A tyrosine set between two arginines marks a largely helical, basic and aromatic site on the target, a TNase-like domain-containing protein from Fundidesulfovibrio. All structures and binding effects described here were predicted by computation, and none is an experimental finding.

Target sequence: MKTRLAAVFLLSVVAAQAWAFSGRVSNVHDGDTITVDGTRVRLYGIDAPELAQPGGHASRDFLASLVEGRSVEVKVVDTDAYGRKVGLVRAPGADDVNAAMVKAGHAWVYRKYCQNCYAMLLAEKLARYRSLGLWDEPGKPVPPWVWRKRHGRTR

Starting 63-residue minibinder: QKKPKFNEKHLKELEELEEEEQKEMEKDDDEEDKEYLKENRKEDKKLNKIVFKEVEEEEKEEQ

Modelled complex:
Amino acid sequence: MKTRLAAVFLLSVVAAQAWAFSGRVSNVHDGDTITVDGTRVRLYGIDAPELAQPGGHASRDFLASLVEGRSVEVKVVDTDAYGRKVGLVRAPGADDVNAAMVKAGHAWVYRKYCQNCYAMLLAEKLARYRSLGLWDEPGKPVPPWVWRKRHGRTR
Amino acid sequence: QKKPKFNEKHLKELEELEEEEQKEMEKDDDEEDKEYLKENRKEDKKLNKIVFKEVEEEEKEEQ
Repeated sequence: MKTRLAAVFLLSVVAAQAWAFSGRVSNVHDGDTITVDGTRVRLYGIDAPELAQPGGHASRDFLASLVEGRSVEVKVVDTDAYGRKVGLVRAPGADDVNAAMVKAGHAWVYRKYCQNCYAMLLAEKLARYRSLGLWDEPGKPVPPWVWRKRHGRTR
Repeated sequence: QKKPKFNEKHLKELEELEEEEQKEMEKDDDEEDKEYLKENRKEDKKLNKIVFKEVEEEEKEEQ
């Protein structure tokens, strides 16, 4: 009886909460994907330009300035179709790395996966109005999901 | 840092950029994507009005 209750409790705890881990960032792949202690992590709620896309290197470098070589905390909210953990990242000096990418004009908000989209969308609009990062580039920034469809995703 | 004075030109430029993004995304024939983009466009128009008011008030306080 008690053993069954303990097992149910453990399963309920695991199922009922997002889990978190901490680790050192060993690689920043682009503006929304990092490796934390051997685990691939995609930043929840944002979509950064691809490296080959205009603004891609600047976006990657900005993320690297926040997290590269540092110990970060990842709050995991999902696993994507590629097996990457999708999460919220906190680093020393940056309580919300995902929001910092948008506020600096280095990523779009990805509305399909954004529970607090209103604040993030306002941050994106302000970054656009203030011509930060992507929004200071000559020409018309192409959303990364459009870029990927046009150019195929190769890794 | 000296900021440009806010005006309706900046709002119009933002809306034109968003319209171009919408056009690029609409080249995707997926029916589910079309409904998603339609809802996003409605939200964008509302948010642009909020941003316009916030920036306008911010510039008045700086004067």

The starting minibinder, which could not be placed reliably on the target, served as the first working design. Each mutant was made from the working design of the time and compared with it.

The mutations E24M and I50L gave no predicted change from the working design and were not kept. One replaced a charge in the binder's first helix and the other reshaped a hydrophobic side chain in its second. The binding position remained uncertain.

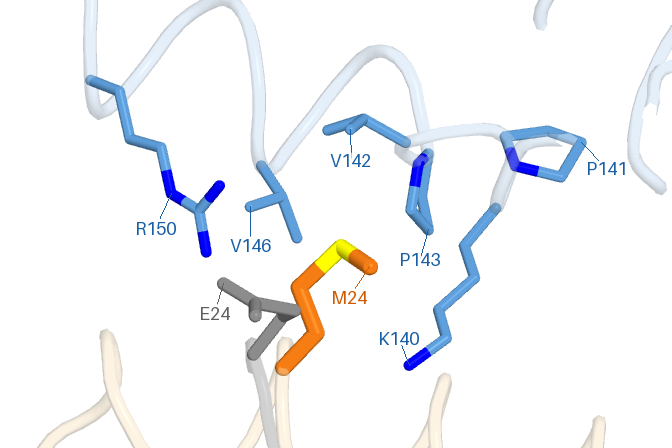
E24M near target Pro143 and Val146, with the old side chain in gray, the new one in orange and target residues in blue. In every panel, a dashed line is a polar contact in that particular model; a bond that most other predictions lack is treated as absent in the text.

For L17K with E21K, predicted binding worsened. Both added positive charge to the first helix, which may have suited a basic surface poorly, but there was no dependable pose in which to check this.

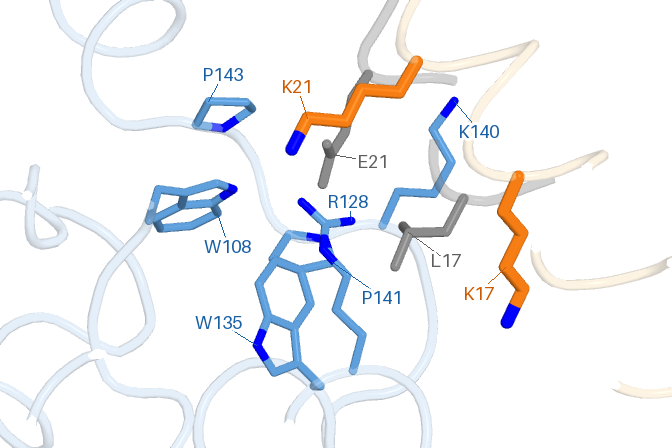
E21K and L17K with target Trp108, Arg128 and Lys140.

When N48H and E59I were introduced, the computed verdict was no change. In the second helix, His48 lay against target Lys125 and Tyr129 and hydrogen-bonded to the tyrosine, while Ile59 made no lasting contact. The pair was not retained.

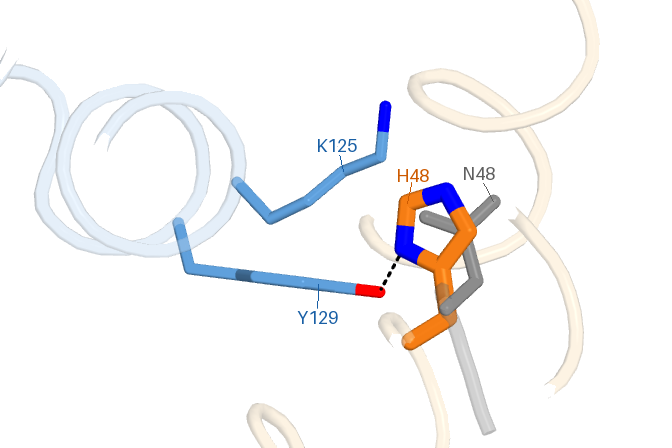
N48H with target Lys125 and Tyr129.

K27E with L47E was a predicted regression from the working design. The mutations reversed a loop charge and made a hydrophobic position in the second helix acidic. Neither design had a reliable pose, so contacts offered no explanation.

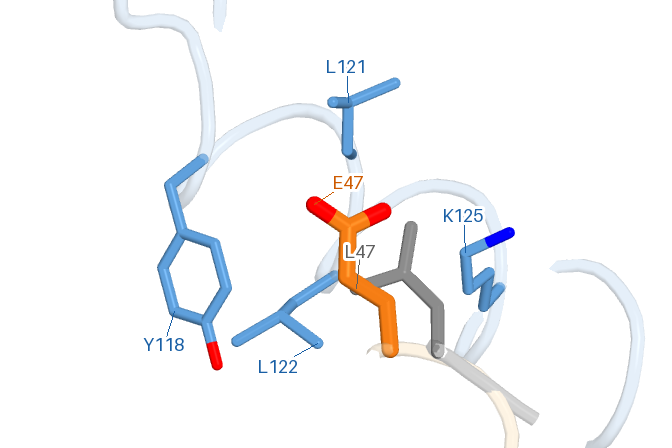
L47E with target Tyr118, Leu121, Leu122 and Lys125.

For the combination of F6W, L17H, E18K and E54N, modelled binding declined. The changes spanned the N-terminal loop and both helices, and with the placement still unresolved, none could be singled out.

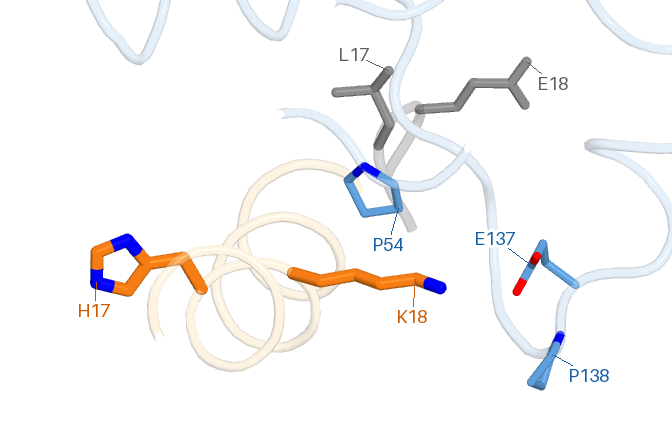
E18K and L17H with target Pro54, Glu137 and Pro138, the old binder overlaid on the new pose.

When D28E, N40S and N48G were introduced, binding was predicted to suffer. Glycine may have destabilized the second helix, although the mutant neither isolated that change nor settled into a clear position.

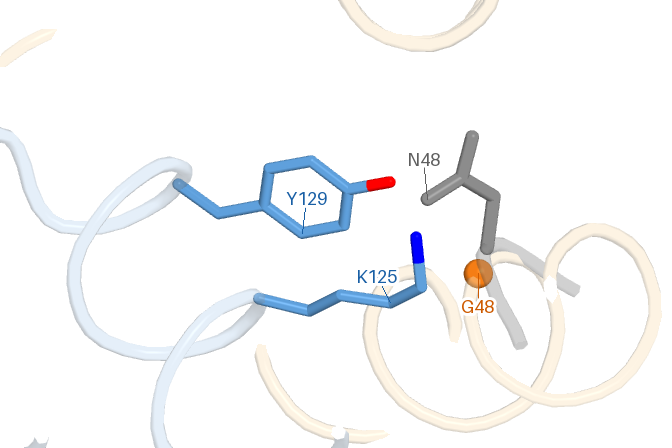
N48G with target Lys125 and Tyr129.

E20P represented a computed step back from the working design. Proline lacks the amide hydrogen needed for helical hydrogen bonding and probably disturbed the first helix. The pose remained undefined.

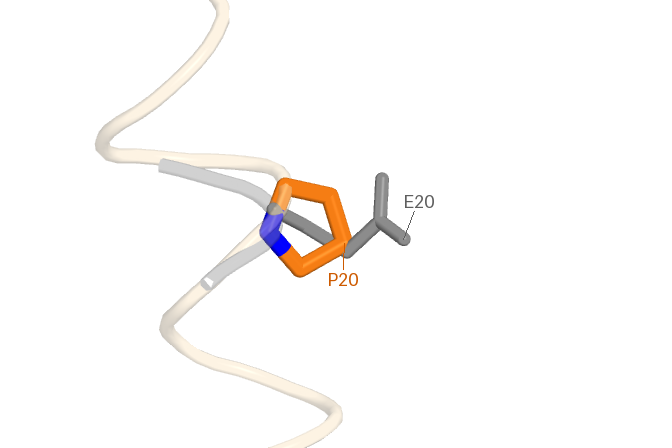
E20P, with the old binder overlaid on the new pose and no target residue close enough to draw.

For K3Y, E18V and E43I, predicted binding improved, and this mutant became the working design. The binder now had a defined pose, with Val18 of the first helix against target Arg128 and Ile43 of the second against target Tyr118. Tyr3, in the N-terminal loop, made no persistent contact. Nonpolar side chains plausibly suited the arginine's aliphatic stem and the tyrosine ring, although the mutations were not separated.

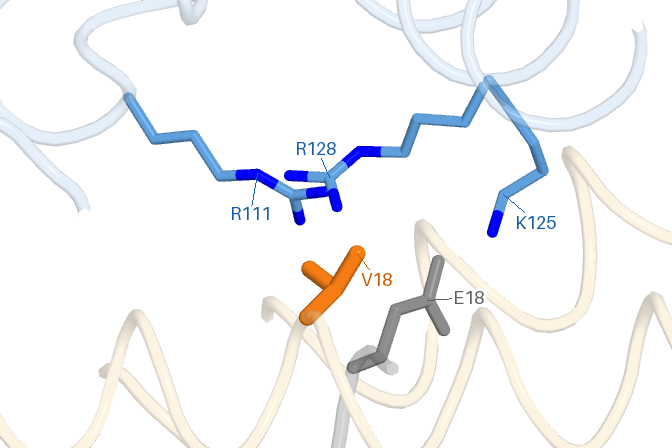
E18V with target Arg111, Lys125 and Arg128.

When V18I was introduced, expected binding stayed about the same. Isoleucine rested on target Arg128 as valine had, and its extra carbon apparently added little. Val18 was retained.

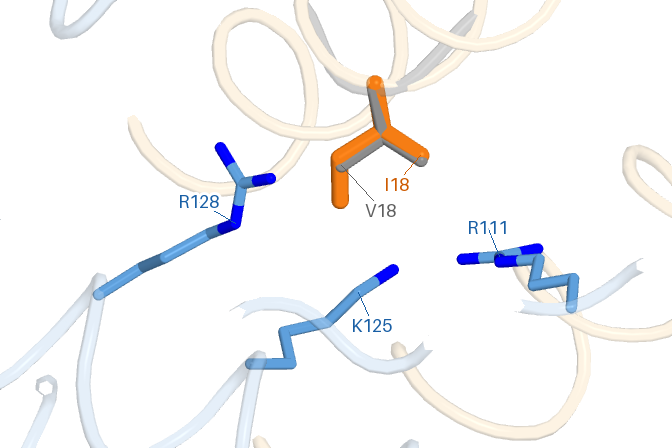
V18I with target Arg111, Lys125 and Arg128.

E21D was a large predicted regression from the working design. Glu21, in the binder's first helix, had formed a salt bridge with target Arg128, hydrogen-bonded to Trp108, packed against Pro143 and made a backbone hydrogen bond with Trp145. With aspartate, the binder could no longer be placed reliably. The charge was unchanged, suggesting that reach or geometry mattered in this background.

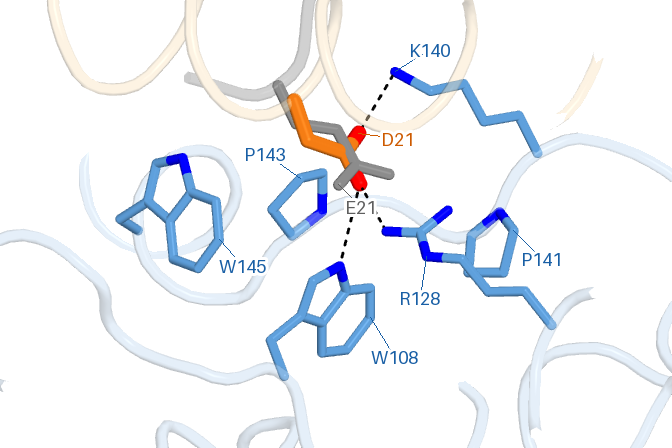
E21D with target Trp108, Arg128, Pro143 and Trp145.

For P4N with N7S, computed binding weakened. Both loop positions lost their marginal contact with target Tyr129. Elsewhere, binder Val51 left target Leu126, while binder Asp29 gained a salt bridge to target Lys112. These mixed shifts did not clearly explain the decline.

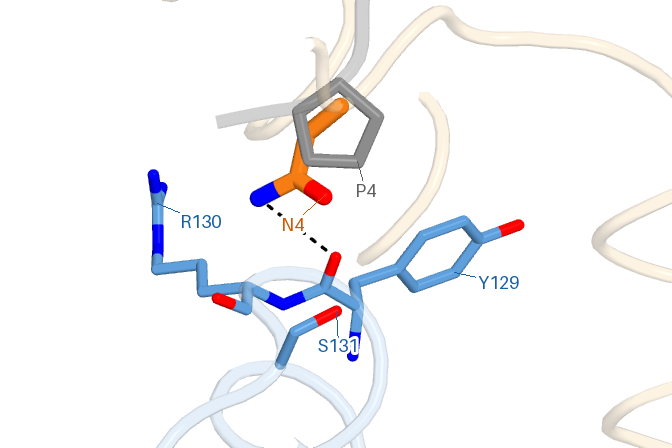
P4N with target Tyr129, Arg130 and Ser131.

When P4W, E21A and V51W were introduced, the prediction was severe impairment, and the pose became uncertain. Alanine could not reproduce the polar bonds of binder Glu21 to target Trp108 and Arg128. Tryptophan may also have been too bulky where binder Val51 had met target Lys125 and Leu126.

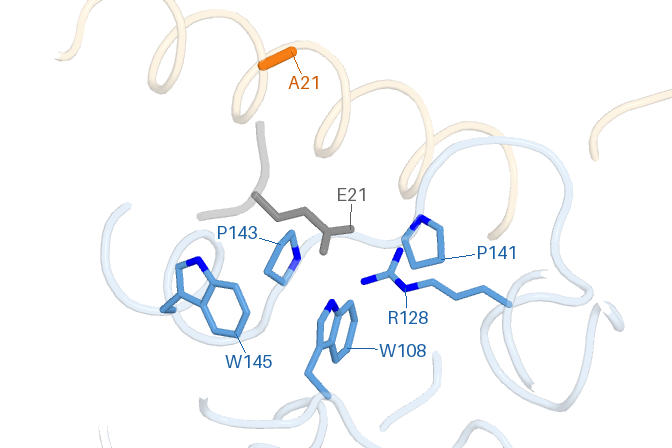
E21A with target Trp108, Arg128 and Trp145, the mutant overlaid on the earlier design's pose.

L14P, L17V and D44N together fell far below the working design in predicted binding, leaving no dependable pose. Binder Leu14 had lain against target Arg128 and Tyr129, binder Leu17 against Lys140, and binder Asp44 had paired with Arg111. A proline within the first helix and the loss of an acidic partner were both plausible causes.

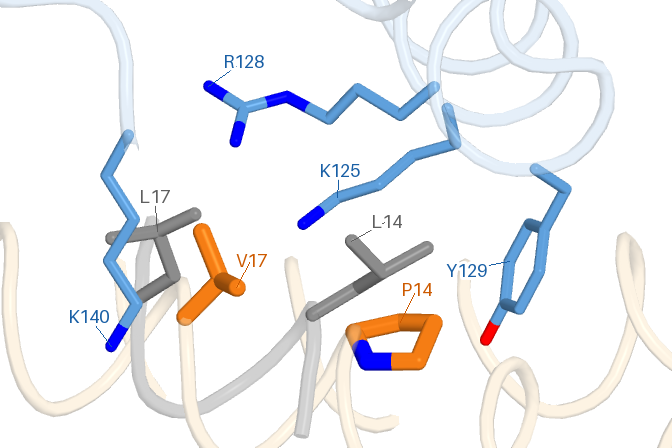
L14P and L17V with target Arg128, Tyr129 and Lys140.

For H10K, modelled binding improved, and the mutation was carried forward. Histidine in the first helix had only packed against target Tyr129. Lysine kept that contact and added a hydrogen bond to the tyrosine's backbone, probably because its long, flexible chain could bring an amine within reach of the carbonyl.

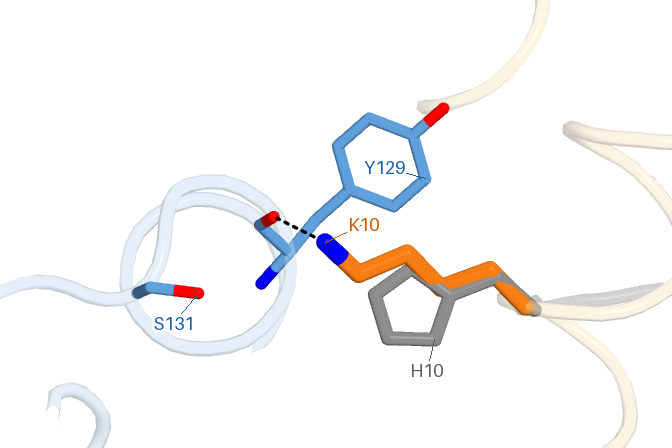
H10K with target Tyr129 and Ser131.

When L14V and L17D were introduced, the computed verdict was improvement, giving a new working design. Binder Val14 kept the contact with target Arg128 but exchanged Tyr129 for Lys125. Binder Asp17 stayed against target Lys140 and added a salt bridge that leucine could not form. That pairing may have offset losses elsewhere, including the hydrogen bond from binder Lys10 and a salt bridge between binder Asp33 and target Lys112. Binder Glu21 also came close to the like-charged target Glu124.

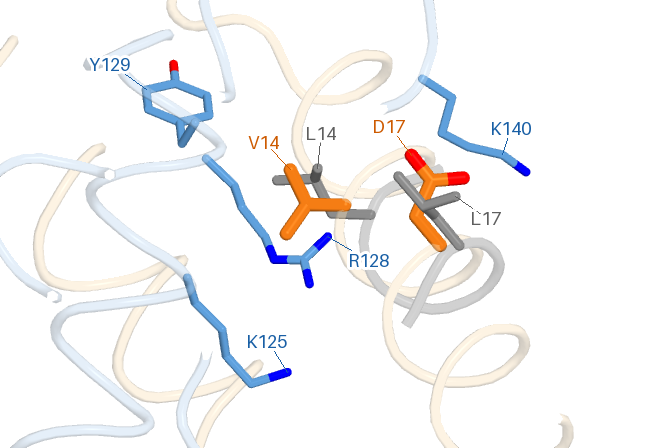
L14V and L17D with target Lys125, Arg128, Tyr129 and Lys140.

E21D, E24A, E26F and Y36M together were a predicted advance on the working design and were adopted. Binder Asp21 preserved the glutamate's favorable contacts, was no longer close to target Glu124, and formed a salt bridge with Lys140 as binder Asp17 lost its own. Ala24 only grazed target Trp145 and Val146, giving up firmer packing on Val146 and a backbone hydrogen bond with Lys149. In the loop, Phe26 gained contact with target Lys112, which Met36 of the second helix also touched, though without the tyrosine's contact with Arg111.

Since E21D alone had been strongly unfavorable earlier, its effect appeared to depend on the surrounding mutations. No single change could be credited with the gain.

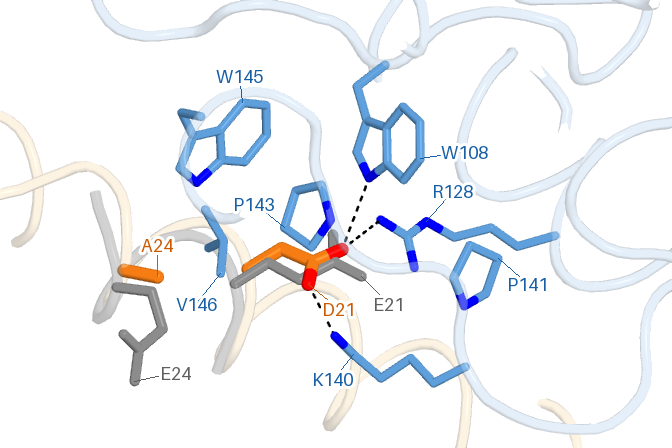
E21D and E24A with target Trp108, Arg128, Lys140, Trp145 and Val146.

For M25E, predicted binding held, and methionine was kept. At the end of the first helix, glutamate preserved the packing on target Tyr110, Arg111, Lys112 and Trp145 and added hydrogen bonds to the backbone of Arg111 and Lys112. The cost of stripping water from a carboxylate may have cancelled their benefit.

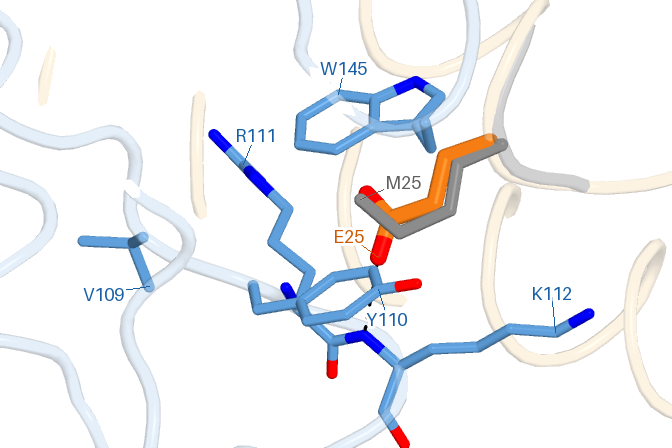
M25E with target Tyr110, Arg111, Lys112 and Trp145.

When D21L, I43L and D44N were introduced, modelled binding dropped sharply. Binder Leu21 touched target Pro143 and Trp145 but lost the bonds to Trp108, Arg128 and Lys140. Binder Asn44 had only a hydrogen bond to target Lys125, replacing salt bridges with Arg111 and Lys125. Binder Leu43 stayed on target Tyr118 and also reached Leu121, so the lost carboxylates were the likelier cause.

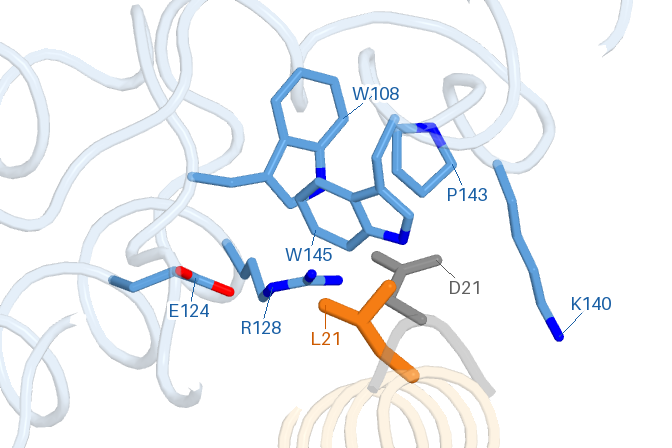
D21L with target Trp108, Arg128, Lys140, Pro143 and Trp145.

N40F with I50L was a predicted regression from the working design. In the second helix, Phe40 packed on target Arg111 and Leu121, where asparagine had just brushed Arg111, and Leu50 kept the contact with target Leu122. However, binder Asp44 lost its salt bridge to Arg111, possibly displaced by the ring, and binder Val14 lost contact with target Tyr129.

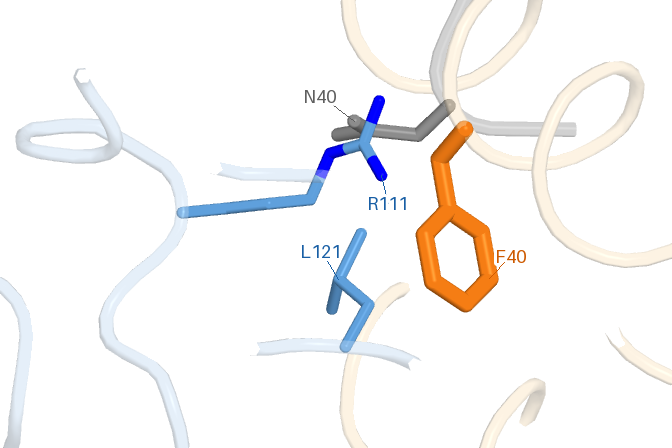
N40F with target Arg111 and Leu121.

The best design overall carried K3Y, H10K, L14V, L17D, E18V, E21D, E24A, E26F, Y36M and E43I. Its predicted binding was far better than that of the start, and its interface was modelled with confidence.

Final sequence: QKYPKFNEKKLKEVEEDVEEDQKAMFKDDDEEDKEMLKENRKIDKKLNKIVFKEVEEEEKEEQ

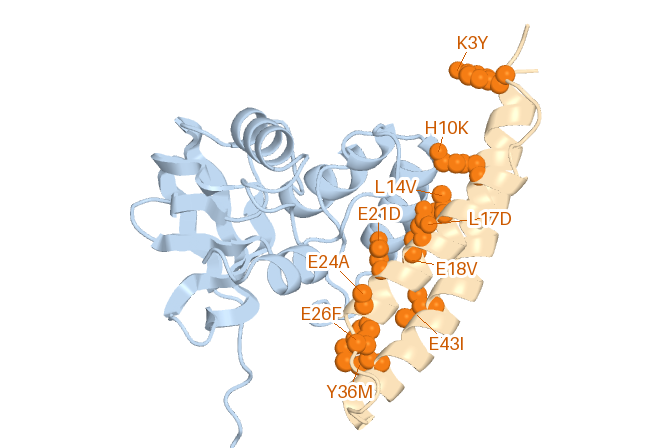
The final complex, with the target in pale blue, the binder in pale orange and side chains differing from the start as orange spheres.

Overall, the predictions favored acidic side chains facing the target's basic residues. Binder position 21 needed a carboxylate for target Trp108 and Arg128, with the choice of aspartate or glutamate depending on context. Binder Asp44 paired with target Arg111 and Lys125, supported by binder Glu20, Asp33 and Glu58 opposite target Lys140, Lys112 and Arg130, respectively. Lysine was preferred to histidine at binder position 10, where it finally lay on target Tyr129 and hydrogen-bonded to Ser131.

Modest nonpolar side chains suited the rest of the modelled interface: binder Val14 and Val18 against target Arg128, and binder Ile43, Leu47, Ile50 and Val51 along the target helix from Tyr118 to Leu126. Binder Phe26 and Met36 covered target Lys112, and neighboring position 25 accepted methionine or glutamate. The predictions argued against proline in the first helix and, on evidence from combined mutations only, against removing the acids at binder positions 21 and 44 or placing bulky aromatics at 40 and 51.